Biochemist: The target is a WXG100 family type VII secretion target from Blautia: MEINSKDIKMNVLPNELDIKAQEAATAIFEMEQLLANVQDTVNRTEYYWNGEAAEINRKVFLEQKEDMEAILSRLKEYPETLRKVANIYRETEEKPKAEPWSSNLIE

The starting antibody Fv, with heavy (HC) and light (LC) chains each numbered sequentially, is: VH: QVQLVQSGAEVKKPGASVKVSCKASGYTLTVYYMHWVRQAPGQGLEWMGWINAKSGITNYAQKVQGRVTMTADTSTSTAYMDLRSLRSDDTAVYYCARLDLGLGLDVWGQGTTVTVSS VL: DIVMTQTPLSLSVTPGQPASISCKSSQSLPPFVFLNLLYWYLQKPGQPPQLLIYEVSNRFSGVPDRFSGSGSGTDFTLKISRVEAEDVGIYYCMQNYRYRSTFGQGTKVEIK

Structural biologist: The structures, and whether a substitution strengthens, weakens or preserves binding, are computed rather than measured.

Biochemist: What does HC V31N do in CDR-H1?

Structural biologist: Predicted affinity decreases. The valine rests against target I19, Q22 and E23, whereas the asparagine design cannot be placed reliably. A polar amide probably suits I19 and its neighbours' carbon stems less well. The starting design remains the parent.

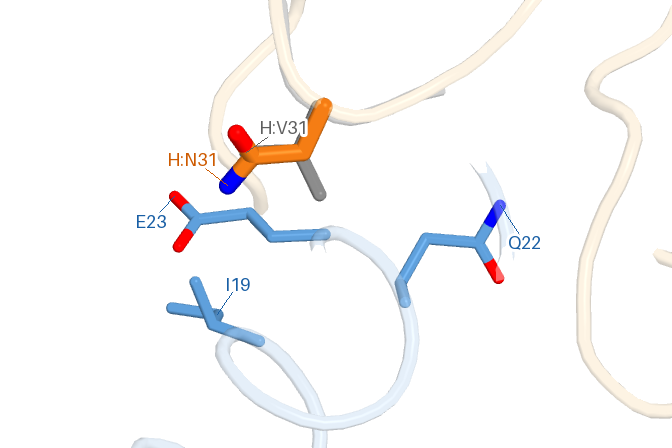
HC V31N overlaid on the parent's pose, with the old side chain gray, the new one orange and target I19, Q22 and E23 blue. Throughout, dashed lines are the polar contacts of just the one model drawn; a bond that most other predictions lack is treated as absent in the text.

Biochemist: And next door, HC Y32Q?

Structural biologist: That design is inferior by the score and is dropped. The tyrosine lies against target Q22. Glutamine gives no trustworthy pose, so I can only infer that a broad aromatic face helps here.

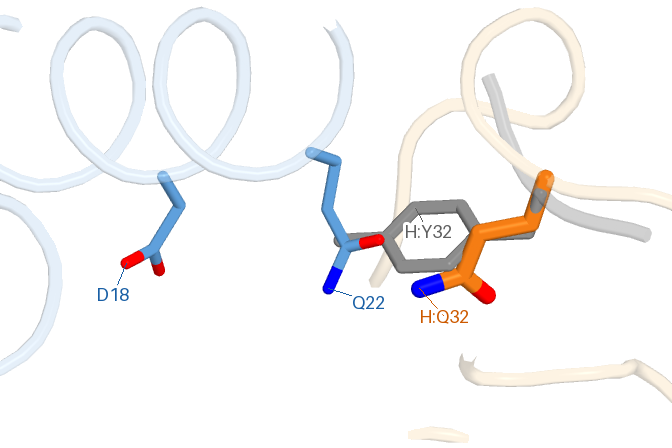
HC Y32Q beside target D18 and Q22.

Biochemist: How about LC Y97D, in CDR-L3?

Structural biologist: The calculation favors it, and it becomes the parent. Neither residue touches the target consistently. The binder shifts, and LC Y99 gives up packing with target F29 and Q33 for a hydrogen bond to D40. The benefit may be indirect, as the substituted residue's contacts don't explain it.

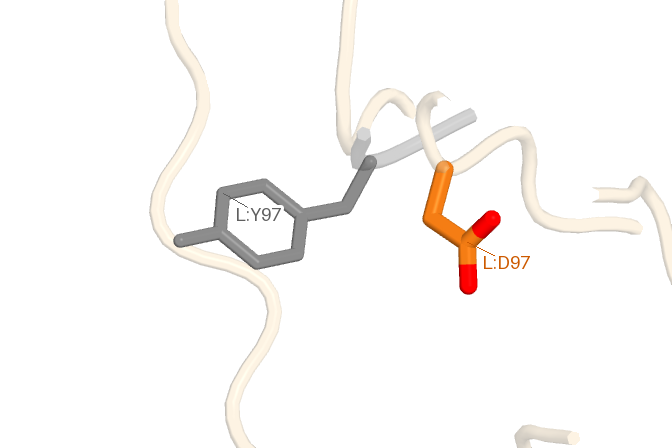
LC Y97D, with no target residue near enough to draw.

Biochemist: What happens with LC V33W in CDR-L1?

Structural biologist: Predicted affinity decreases sharply, so valine stays. In the parent it nestles against target L72, S73 and K76, and its backbone hydrogen-bonds to K76. No dependable complex emerges with tryptophan, which is probably too bulky to sit against that helix.

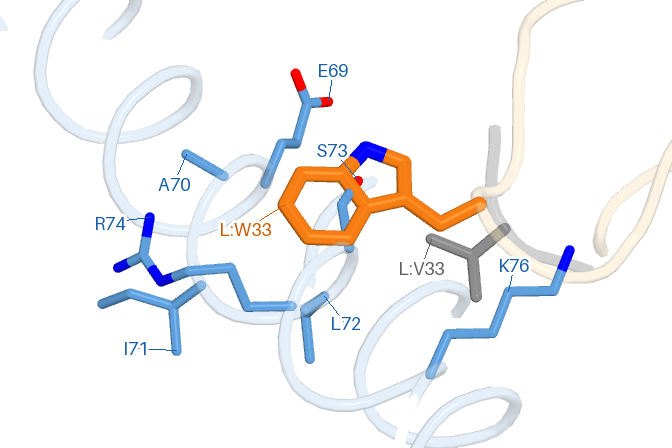
LC V33W overlaid on the parent's pose, near target residues including L72, S73 and K76.

Biochemist: And HC L103I in CDR-H3?

Structural biologist: It is about level by the score, and the parent is kept. Either isomer only grazes target R83. The pose moves, with LC Y99 regaining target F29 and Q33 while CDR-L1 loses contacts to target E32 and E69, changes that may offset each other.

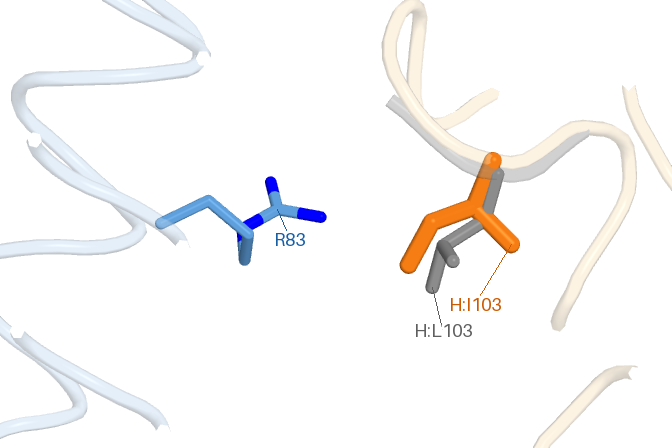
HC L103I near target R83, with the parent overlaid on the new pose.

Biochemist: What about HC Y32A together with LC L35W?

Structural biologist: The pair is strongly disfavored by the calculation and is discarded. In the parent, HC Y32 meets target Q22, while LC L35 in CDR-L1 touches target F29 and E32, with a backbone hydrogen bond to E32. The new design's placement is uncertain. Alanine removes a ring and tryptophan may crowd the interface, but their effects can't be separated.

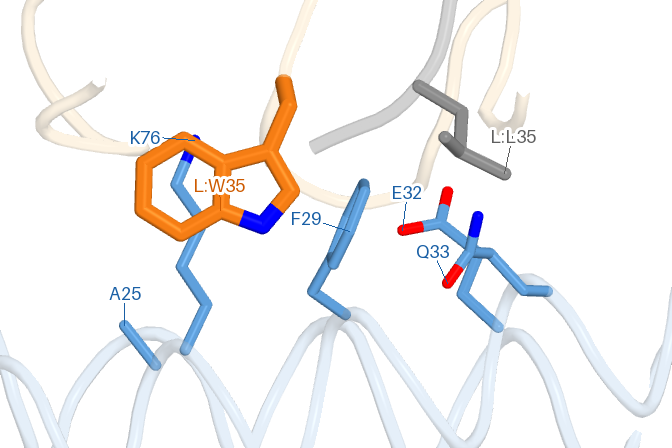
LC L35W overlaid on the parent's pose, with target A25, F29, E32, Q33 and K76.

Biochemist: How does HC Y33V with HC L101S fare?

Structural biologist: It is far inferior by the score, so neither is kept. In CDR-H1, valine preserves the tyrosine's contact with target F29 but loses its hydrogen bond to E30. In CDR-H3, leucine spans target A25, T26 and F29 and bonds through its backbone to Q22; serine only touches A25 and hydrogen-bonds to that residue's backbone. The binder also shifts, shedding some CDR-L1 contacts. Together, the smaller side chains probably leave this patch poorly covered.

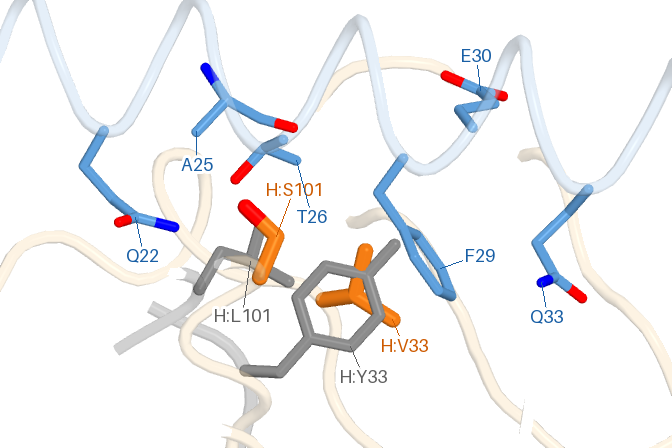
HC Y33V and HC L101S with target Q22, A25, T26, F29, E30 and Q33.

Biochemist: What comes of LC Y99L in CDR-L3?

Structural biologist: Predicted affinity decreases, and tyrosine stays. Leucine reaches target F29 but has no hydroxyl for the hydrogen bond to D40. In the altered pose, the LC framework picks up target W101 while CDR-L1 loses contacts with target E32 and L72. The new packing apparently fails to repay those losses.

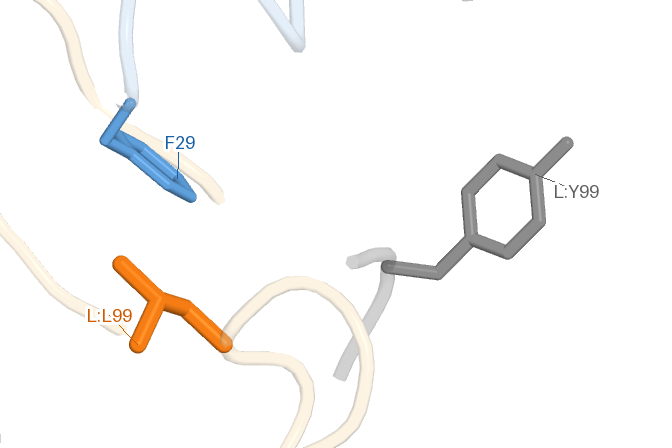
LC Y99L near target F29, with the parent overlaid on the new pose.

Biochemist: And HC Y33S combined with LC V33W?

Structural biologist: The calculation heavily disfavors it, leaving the parent in place. There is no reliable structure to inspect. Serine is probably too short to replace the tyrosine at target F29 and E30, but tryptophan at the site facing target L72, S73 and K76 is already very costly alone, so serine's share is unknown.

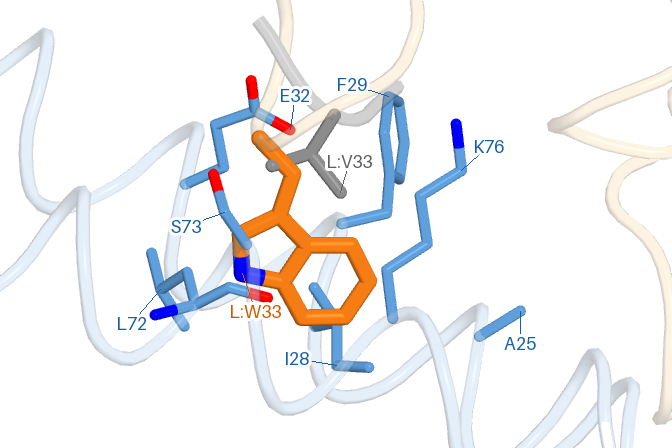
LC V33W overlaid on the parent's pose, among target residues including E32, L72, S73 and K76.

Biochemist: What about HC Y33K by itself?

Structural biologist: Predicted affinity decreases steeply, so the tyrosine is retained. Lysine might seem a natural partner for target E30, yet it yields no convincing pose. I infer that charge cannot replace a rigid ring that covers target F29 while presenting a hydroxyl to E30.

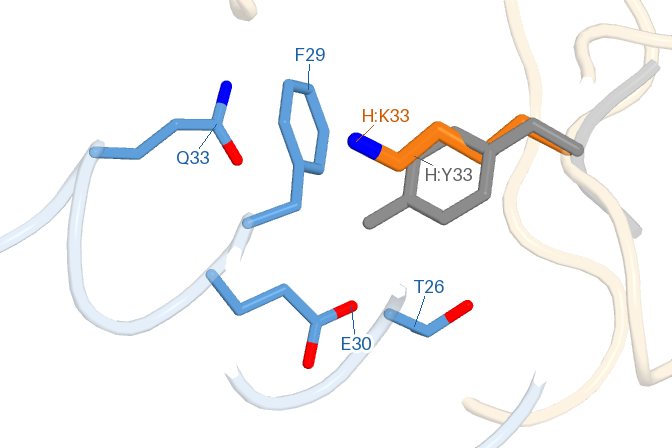
HC Y33K overlaid on the parent's pose, with target T26, F29, E30 and Q33.

Biochemist: How about HC Y32W with HC G102F?

Structural biologist: This design is superior by the score and becomes the parent. Where tyrosine touches only target Q22, tryptophan covers D18, I19 and Q22 and hydrogen-bonds to Q22. In CDR-H3, glycine merely brushes target Q22 and R83, whereas phenylalanine lies across A21, A25, P79, E80 and R83. Elsewhere there are trades, with LC V33 gaining target I28 and LC F34 losing target F29 and E32. Both larger rings plausibly fill unused space, though neither can be credited alone.

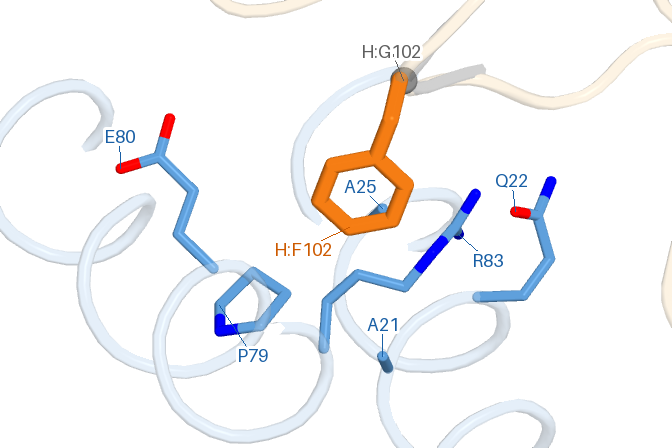
HC G102F with target A21, Q22, A25, P79, E80 and R83.

Biochemist: What does LC N96R do in CDR-L3?

Structural biologist: Predicted affinity increases, making this the new parent. Asparagine has no consistent contact, and arginine only skims target F29. However, LC F32 recovers target E69, and LC F34 recovers target F29 and its backbone hydrogen bond to E32, while some packing with target A21, Q22 and I28 is lost. The arginine may help by settling CDR-L1, since it forms no salt bridge to the target.

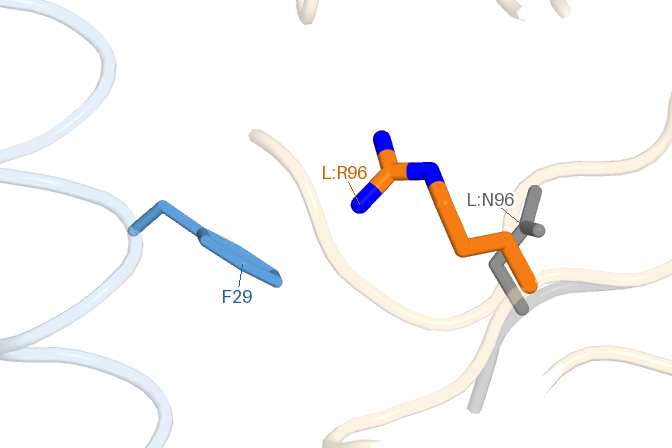
LC N96R near target F29.

Biochemist: And HC L103M?

Structural biologist: The calculation has no real preference, so leucine stays. Methionine, like leucine and isoleucine, makes only glancing contact with target R83, which suggests a peripheral position that tolerates similar hydrophobic residues.

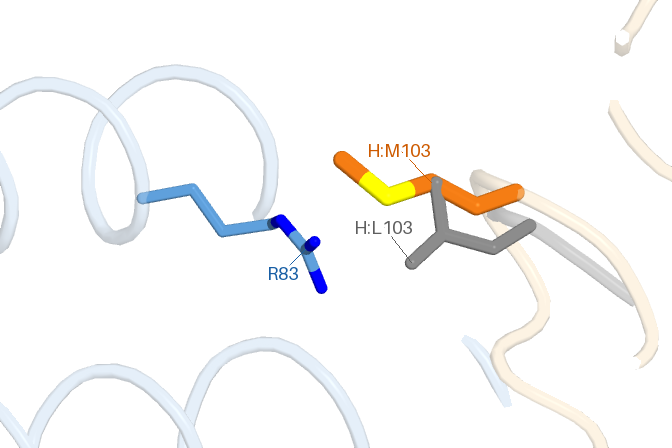
HC L103M near target R83.

Biochemist: What happens with HC D100K plus LC Y99R?

Structural biologist: The design is far inferior by the score and is set aside. In the parent, HC D100 in CDR-H3 forms a salt bridge with target R83, and LC Y99 now touches target Q33 and hydrogen-bonds to N37. The new complex cannot be modelled with confidence. Lysine would probably repel R83, but the arginine substitution may contribute too.

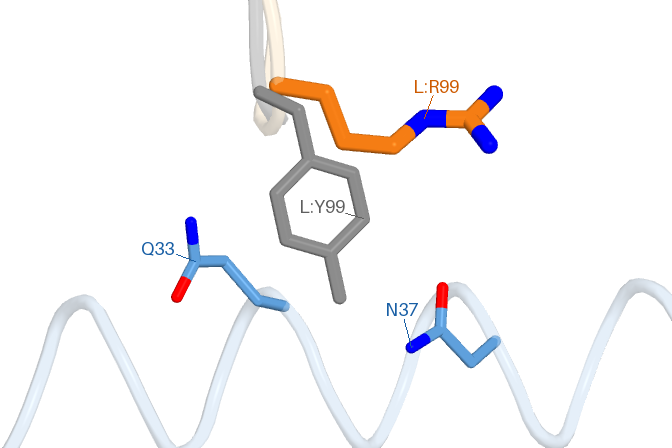
LC Y99R overlaid on the parent's pose, with target Q33 and N37.

Biochemist: How about LC V33I?

Structural biologist: Predicted affinity is essentially unchanged, and the parent stands. Valine here contacts target E32, S73 and K76; isoleucine keeps those and adds L72. The site seems to have room for an extra carbon, without clear reward, though not for tryptophan.

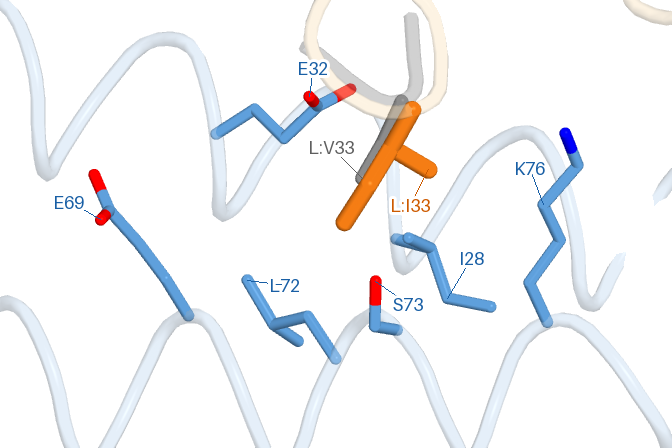
LC V33I with target I28, E32, E69, L72, S73 and K76.

Biochemist: Which design is best overall?

Structural biologist: The one carrying HC Y32W, HC G102F, LC N96R and LC Y97D. It is far superior to the start by the score, and its interface is predicted with confidence: VH: QVQLVQSGAEVKKPGASVKVSCKASGYTLTVWYMHWVRQAPGQGLEWMGWINAKSGITNYAQKVQGRVTMTADTSTSTAYMDLRSLRSDDTAVYYCARLDLFLGLDVWGQGTTVTVSS VL: DIVMTQTPLSLSVTPGQPASISCKSSQSLPPFVFLNLLYWYLQKPGQPPQLLIYEVSNRFSGVPDRFSGSGSGTDFTLKISRVEAEDVGIYYCMQRDRYRSTFGQGTKVEIK

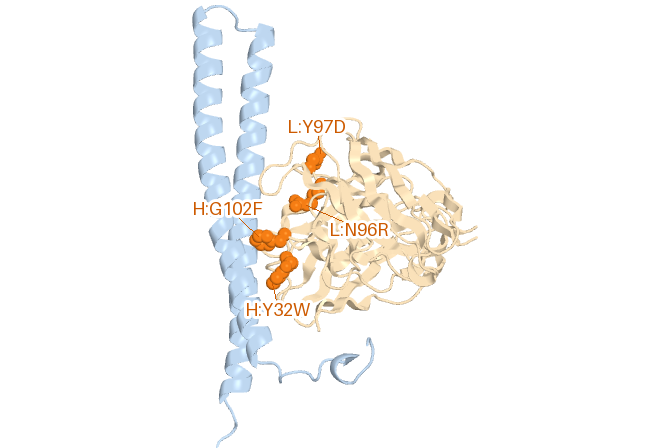
The whole final complex, with the target pale blue, the binder pale orange and the substituted side chains as orange spheres.

Biochemist: So what does this target want from a binder?

Structural biologist: The predictions favor aromatic and aliphatic cover over its helices, with polar partners around the edges. Target F29 is central, surrounded by HC Y33, HC L101, LC F34 and LC L35. The large rings of HC W32 and HC F102, favored as a pair, extend that cover toward target D18 and P79. Compact hydrophobic side chains suit HC 31 and LC 33.

Among polar contacts, the best model pairs HC D100 with target R83, LC E55 with target K76, and LC R98 with target D40, though no design isolates these salt bridges. HC Y33 and HC N52 hydrogen-bond to target E30, and LC Y99 to target N37. Arginine at LC 96 and aspartate at LC 97 are favored despite little direct contact.

The calculations argue against asparagine at HC 31, glutamine at HC 32, lysine at HC 33, tryptophan at LC 33 and leucine at LC 99. They also disfavor the combinations that shrink HC Y33 and L101, enlarge LC L35 or reverse the charge of HC D100.